Sequence variants of a minibinder against Asaia nicotinamidase

The target was nicotinamidase from Asaia, modelled with the sequence: MVPALQNPARTALIIVDVQNDFLPGGALAVPEGDLILPPMNQLVRQEFAAIIATRDWHPAAHVSFISEGGPWPVHCVAGTPGADFPSGLDQSRISHIIHKGLDPACDSYSGFFDNERRHSTGLDALLHGLDIEHVLLAGLALDFCVRATAQDASQLGFNTTLALSASRGIAADPCPCLEELRKIGVTIATD

The starting minibinder, of 64 residues, was: HLPLLSIIISGLDDRLTIEVNYRDEEYTLYPAGERFILDPSSDDEEFLRLLRRFWRRFRRYRYR

Modelled complex:
Amino acid sequence: MVPALQNPARTALIIVDVQNDFLPGGALAVPEGDLILPPMNQLVRQEFAAIIATRDWHPAAHVSFISEGGPWPVHCVAGTPGADFPSGLDQSRISHIIHKGLDPACDSYSGFFDNERRHSTGLDALLHGLDIEHVLLAGLALDFCVRATAQDASQLGFNTTLALSASRGIAADPCPCLEELRKIGVTIATD
Amino acid sequence: HLPLLSIIISGLDDRLTIEVNYRDEEYTLYPAGERFILDPSSDDEEFLRLLRRFWRRFRRYRYR
């Protein structure tokens, strides 16, 4: 069980990119990504000031796609089933959604900024406006969007915790990613 | 099913769009300085009160 933070009124849960295209059977599947759903659904029942979800939300032609010179297959195209939350995710308490990667020329692994760290998604302003001091992160992929979001949250001064049981990555061995996150002050919760 | 009120923020910096779902109806919130314009408009007082609180807090930190 992920330990409850002592100040839920100042804590947000951030659900990172839990979308059909990142699950087994999707266009850019994270191995065993669907296994995050039961522990994620336990997390969303806990008390938070807000539960916020980020989503990749791409135009049909996007710089991240192989057809446009990027590294990934077409995925998470805005308004398609691949970009939707999976039916197995309890969405009933998600009060805010951050859509990222909509600009055809900009990708955003982090929920906070584009990959060149020039432009904000508005997540930082949202969290500050809600008086958030602590963020609990979970989702997909551990070694890409979750890692980048955790790095930015920590750099922005949020007390940052990763819920490992509700996170999965593309790399078979998560340990290098976890070690990097610990070095920058991210707490890894293993329950 | 999303909650009764949910807020969707899309884009980057000055090009952010803010969409709101309230009781399964969709709205777009357009910044207007300290205020906002809601499309379509609404006269639901509780809805507008929640949106004004959100906007006041969000815009204060948007460009510190």

All structures and outcomes were computed, with a prediction rather than an assay deciding each comparison.

In the presence of Leu2→Ile/Asp13→Asn, predicted binding appeared greatly diminished relative to the starting design. Both binder residues lay in loops, Leu2 resting against target Ile97 and Asp13 hydrogen bonding to target His119 and the backbone of Ser120. The variant could not be placed reliably on the target, so its contacts offered no explanation. The starting design remained the parent sequence.

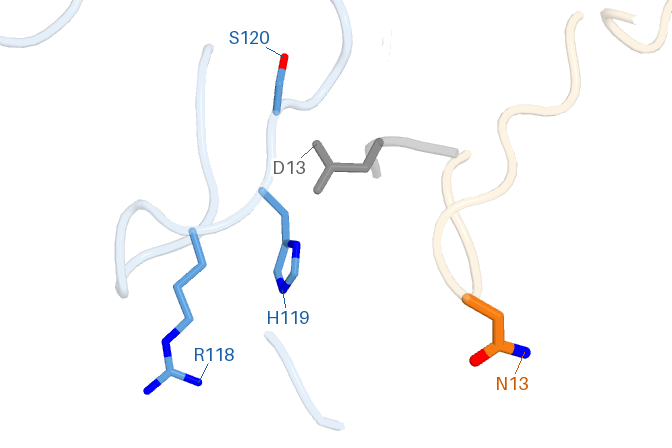
Asp13→Asn near target Arg118, His119 and Ser120, with the variant laid onto the earlier pose, the old side chain in gray, the new in orange and target residues in blue. Only one of the repeated predictions is pictured each time, with dashes for its possible hydrogen bonds; some don't hold up in repeat predictions, and the text doesn't count them.

Introduced into the parent sequence, Ser6→Thr/Thr28→Arg produced a gain in predicted binding. In the binder's first strand, Ser6 had only grazed target Ile94 and Ser95, whereas Thr6 packed against Ile97. Position 28, in the third strand, made no lasting contact before or after. Threonine adds a methyl group and suits strands, making it the likelier contributor, although it was not tested alone. Both mutations were carried forward.

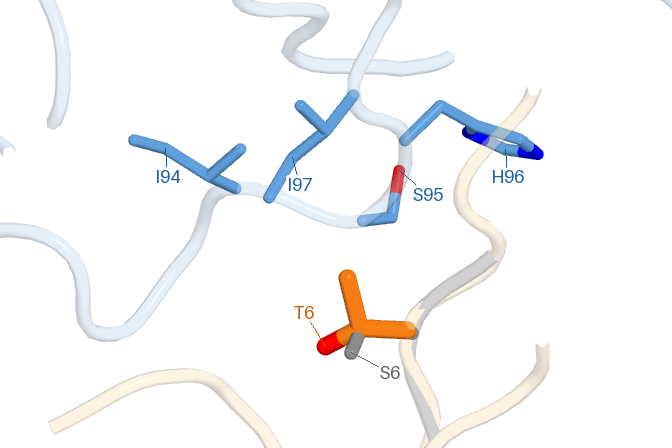
Ser6→Thr beside target Ile94, Ser95, His96 and Ile97.

Upon Asp13→Asn/Arg57→Tyr, the complex was predicted to form far less readily, and the design was discarded. Binder Asn13 lost the hydrogen bonds to target His119 and Ser120, although its neighbour Asp14 gained one to His119. In the binder's helix, Tyr57 still met target Gly129 but lacked arginine's hydrogen bond to that backbone and its salt bridge with Asp131. Either set of polar losses could have contributed.

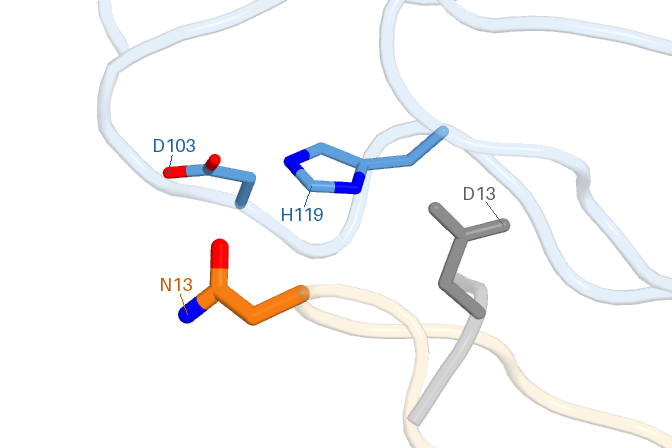
Asp13→Asn near target Asp103 and His119, with the old binder laid onto the new pose.

Were Asp13→Ser/Phe54→Leu adopted, the target was expected to be held much more weakly. The shorter Ser13 kept a backbone hydrogen bond with target Ser120 but no longer engaged His119, and Leu54 lost the helix residue's faint contact with target Leu126. Binder Leu12, Arg57 and Phe58 also lost interactions, suggesting a disturbance beyond the mutated sites. Neither mutation was kept.

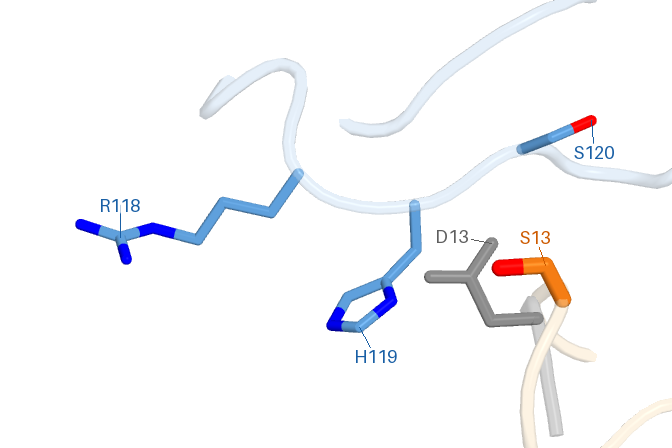
Asp13→Ser beside target Arg118, His119 and Ser120.

With Leu2→Phe/Leu12→Tyr/Asp13→Asn/Phe58→Ser present, modelled binding appeared sharply diminished. In the parent sequence, Leu12 had lain against target Cys106, His119 and Thr121, and Phe58 against target Gly122, Ala125 and Leu126. Serine would be a poor substitute for a ring on that nonpolar patch, but no dependable pose emerged and no single cause could be assigned. The parent sequence stood.

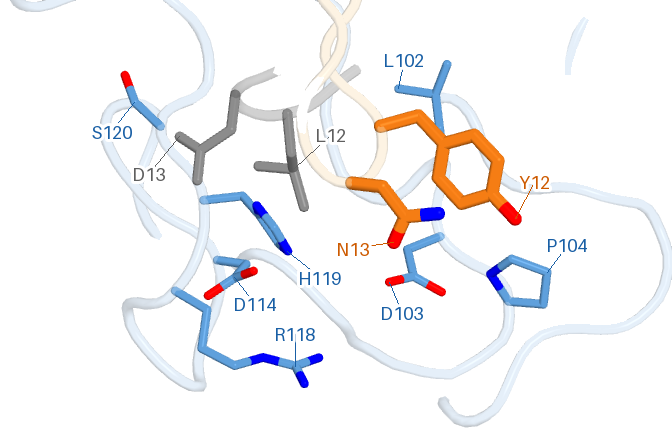
Leu12→Tyr and Asp13→Asn near target Leu102, Asp103, His119 and Ser120.

Placed in the parent sequence, His1→Gln/Ile9→Met/Leu16→Ser/Arg62→Asn produced a loss in predicted binding and was not retained. Binder Met9 preserved the backbone pairing with target Ile97 and His99 and additionally reached Gly122, while Asn62 settled against target Ala125. However, Gln1 lost a backbone hydrogen bond to target Ser92, and the small, polar Ser16 withdrew the second strand's contact with target Thr121. These losses may have outweighed the additions.

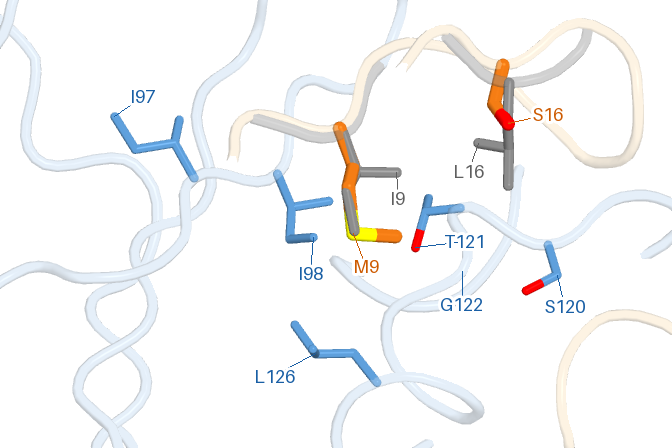
Ile9→Met and Leu16→Ser near target Ile97, Ile98, Thr121 and Gly122.

Upon His1→Asn/Asp13→His, the modelled complex formed much less readily. Binder Asn1 lost the backbone bond to target Ser92, and His13 made a backbone hydrogen bond to target His119 but none to Ser120. Binder Ser10 also lost its hydrogen bond to target His99, and Leu12 shifted toward target Leu102 and Asp103. The bulkier histidine may have rearranged this stretch. The design was set aside.

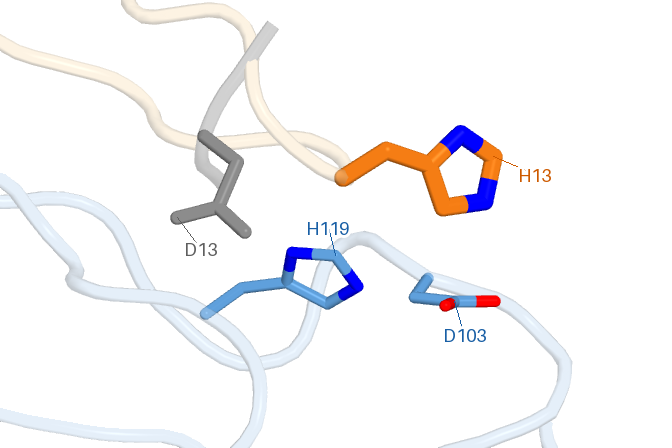
Asp13→His near target Asp103 and His119, with the old binder laid onto the new pose.

Were Leu12→Asn adopted, the target was predicted to be held about equally tightly. The polar asparagine, at the end of the first strand, gave up leucine's packing against target Cys106, His119 and Thr121, and binder Asp13 and Leu16 also lost contacts. The leucine's packing therefore seemed to contribute little. The parent sequence was unchanged.

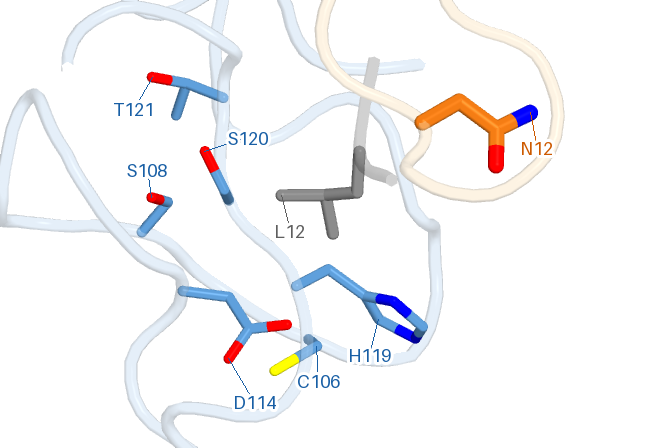
Leu12→Asn near target Cys106, His119, Ser120 and Thr121.

In the presence of Gly11→Val, predicted binding appeared enhanced. Binder Gly11 had merely brushed target His99, Ser120 and Thr121, whereas valine packed against Thr121, and its branched side chain may also have steadied the first strand. Binder Thr6 gained a hydrogen bond to the backbone of target Ile94, and Leu12 exchanged its former partners for target Leu102 and Asp103. This design became the parent sequence.

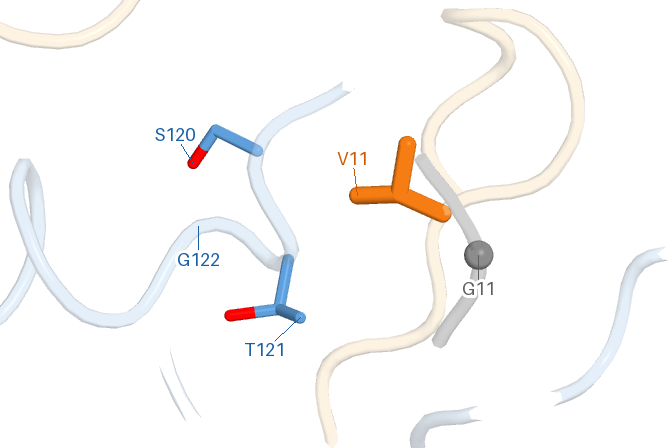
Gly11→Val beside target Ser120, Thr121 and Gly122.

Introduced into this parent sequence, Arg57→Leu/Phe58→Asp produced a loss in computed binding. Binder Leu57 abandoned target Gly129 and the Asp131 salt bridge for Ala125 and Leu126, where Phe58 had been, while Asp58 met target His128 and the backbone of Ala125. The helix seemed to have shifted, perhaps to keep a carboxylate off the nonpolar patch. Neither mutation was carried forward.

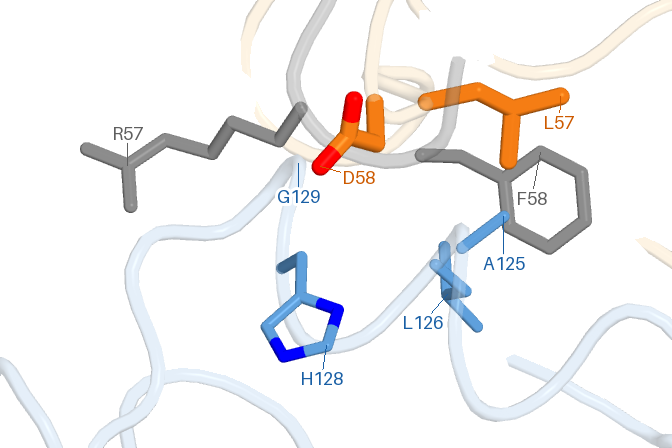
Arg57→Leu and Phe58→Asp near target Ala125, Leu126, His128 and Gly129, with the old binder laid onto the new pose.

Upon Asp13→Gly, the complex was predicted to form about as readily. With Val11 in place, binder Asp13 no longer made its original hydrogen bonds and instead lay near the like charge of target Asp103. Glycine removed that charge and only skimmed target His99's neighbouring loop at His119. Any relief may have been offset by lost packing at binder Ile8 and Asp14. The parent sequence kept Asp13.

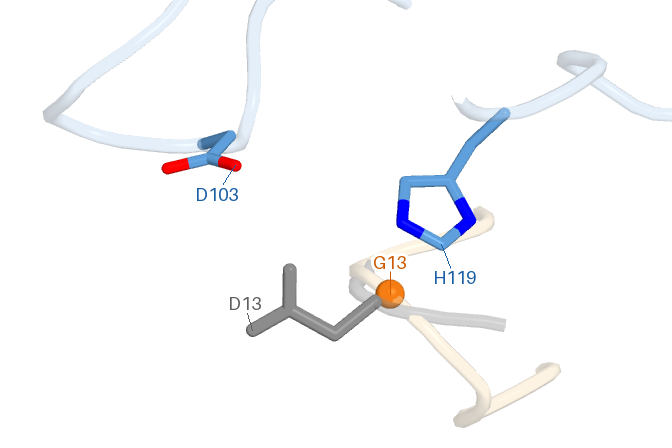
Asp13→Gly near target Asp103 and His119.

Were Val11→His adopted, the target was expected to be held more weakly. Histidine made only glancing contact with target Leu102, Ser120 and Thr121, and binder Asp14 ceased to pack against target His119. Since valine had also outranked glycine, the position appeared to prefer a compact nonpolar side chain seated on target Thr121. Val11 was retained.

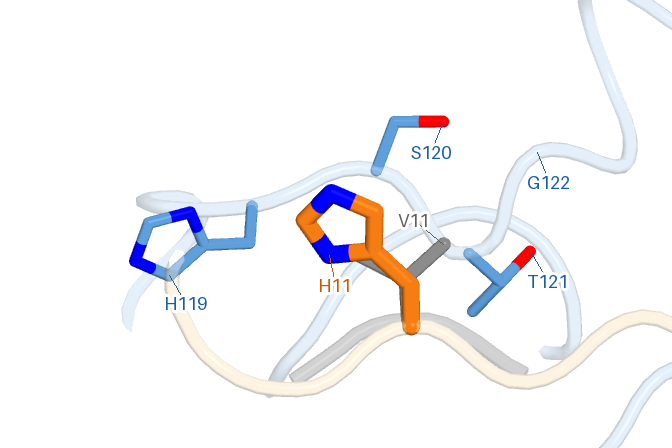
Val11→His beside target His119, Ser120, Thr121 and Gly122.

With Thr6→Ser/Asp14→Gly/Phe58→His/Tyr61→Phe present, modelled binding appeared diminished. Binder Ser6 traded target Ile94 and Ile97 for Ser95, and Gly14 lost the hydrogen bond to target His119. In the helix, the more polar His58 left the nonpolar patch for target His96 and Leu130, while Phe61 lay on target Ala125 and Leu126, releasing His128 and Gly129. New contacts at the binder's amino terminus evidently did not compensate, and the design was dropped.

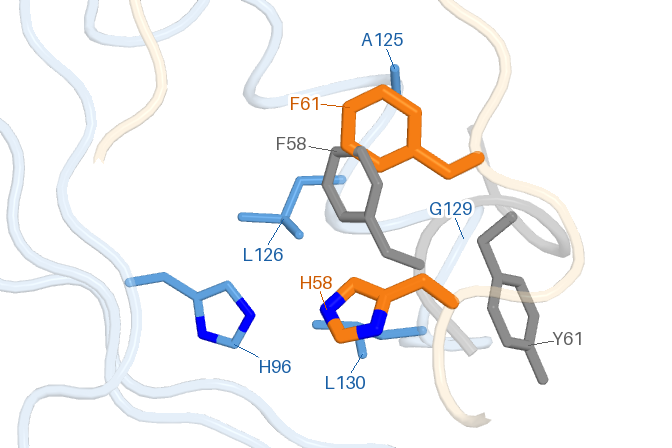
Phe58→His and Tyr61→Phe near target His96, Ala125, Leu126, Gly129 and Leu130, with the old binder laid onto the new pose.

Made in the parent sequence, Asp13→Asn/Asp14→Ser produced a large loss in predicted binding and was rejected. It removed both the charge near target Asp103 and the aspartate bonded to target His119, but no reliable pose was obtained to explain the result. Asn13 had repeatedly accompanied large losses, possibly by altering the binder's loop, though always alongside other mutations.

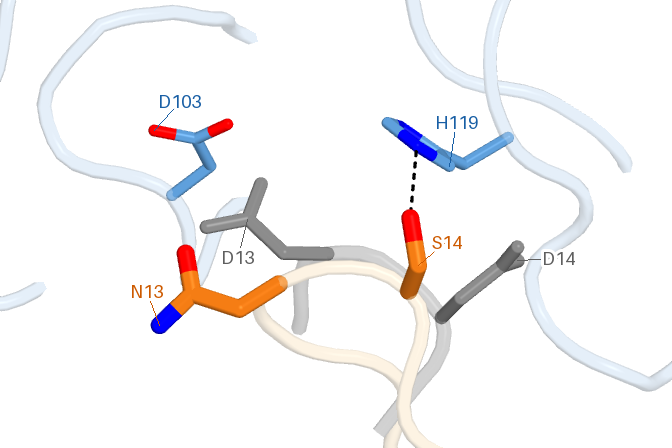
Asp13→Asn and Asp14→Ser near target Asp103 and His119.

Upon Leu4→Gly/Asp13→Gly/Leu50→Ala/Arg62→Tyr, the modelled complex formed more readily. In the binder's helix, Arg62 had scarcely reached target Ala125, whereas Tyr62 lay against both Gly122 and Ala125, small residues that leave room for a ring. Gly13 again removed the charge near target Asp103, a change that had been neutral alone. Binder positions 4, in a loop, and 50, in the helix, had no persistent target contact in either form. The gain could not be assigned to one mutation, and all four entered the parent sequence.

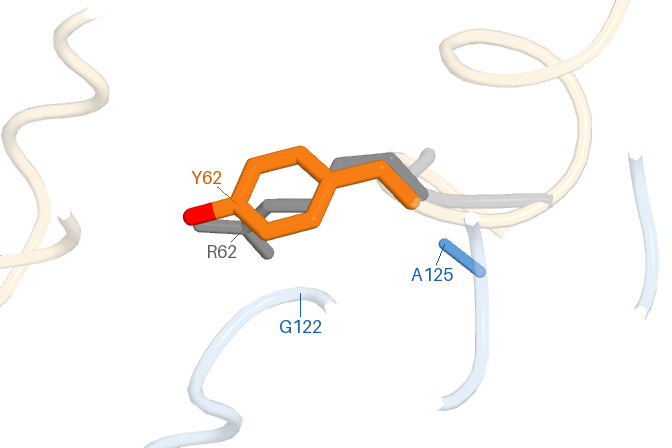
Arg62→Tyr beside target Gly122 and Ala125.

Were Tyr62→His adopted, the target was predicted to be held about as tightly. Histidine touched target Gly122 and Ala125 only lightly, suggesting that tyrosine's closer packing was dispensable and did not by itself explain the preceding gain. The parent sequence kept Tyr62.

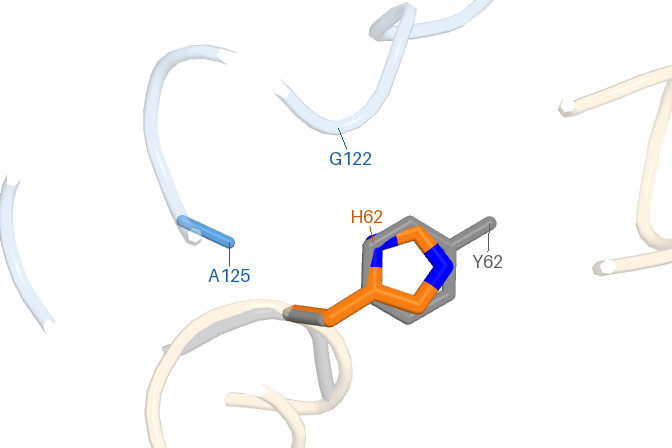
Tyr62→His beside target Gly122 and Ala125.

In the presence of Ile7→Val, predicted binding appeared essentially unaffected. Valine preserved the first strand's backbone hydrogen bonds to target Ser95 and Ile97, as well as its contact with His96. Both side chains are branched and suit strands, so isoleucine's extra carbon probably added little. The parent sequence was retained.

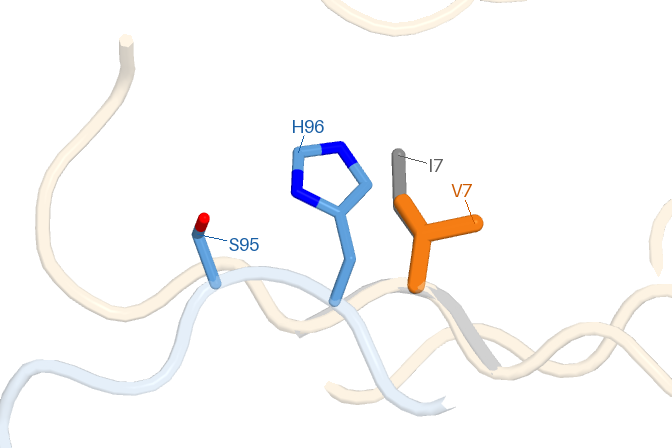
Ile7→Val beside target Ser95 and His96.

The best design overall carried Leu4→Gly/Ser6→Thr/Gly11→Val/Asp13→Gly/Thr28→Arg/Leu50→Ala/Arg62→Tyr. Its interface was modelled with confidence, and its predicted binding was far better than that of the starting design.

Its sequence was: HLPGLTIIISVLGDRLTIEVNYRDEEYRLYPAGERFILDPSSDDEEFLRALRRFWRRFRRYYYR

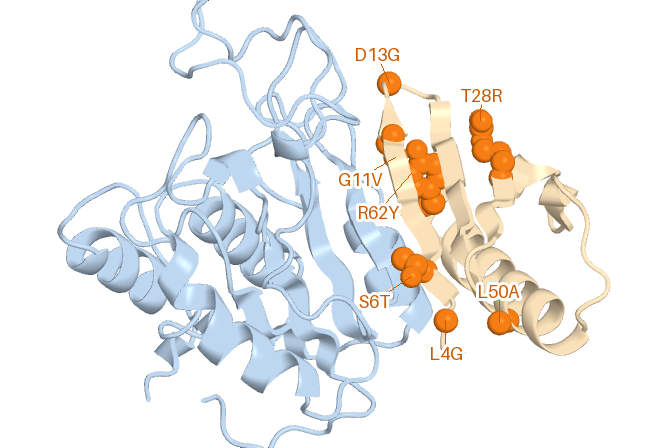
The whole final complex, with the target in pale blue, the binder in pale orange and side chains that differ from the start as orange spheres.

Taken together, the predictions favored a binder that paired a strand with target Ser95 to His99 and laid a helix across target Gly122 to Asp131. In the strand, binder Ile7 and Ile9 supplied backbone hydrogen bonds and, with Ile8, nonpolar packing, while Ser10 hydrogen bonded to target His99. Branched side chains suited this strand: valine outranked glycine and histidine at position 11, valine matched isoleucine at position 7, and threonine at position 6 accompanied a gain. In the helix, the favored designs kept phenylalanine at position 58 over target Gly122, Ala125 and Leu126, with Phe54 alongside, tyrosine at position 61 against target Ala125, His128 and Gly129, and a positive Arg57 opposite target Asp131. Binder positions 12 and 62 tolerated asparagine and histidine, respectively.

The predictions disfavored designs that put a polar or charged residue at binder position 58, removed the Arg57 salt bridge, or placed asparagine, serine or histidine at position 13, although each of these changes was seen only in combination with others. Glycine was tolerated at position 13 once Val11 was present and the aspartate lay near target Asp103, suggesting that the value of a residue depended on the arrangement around it.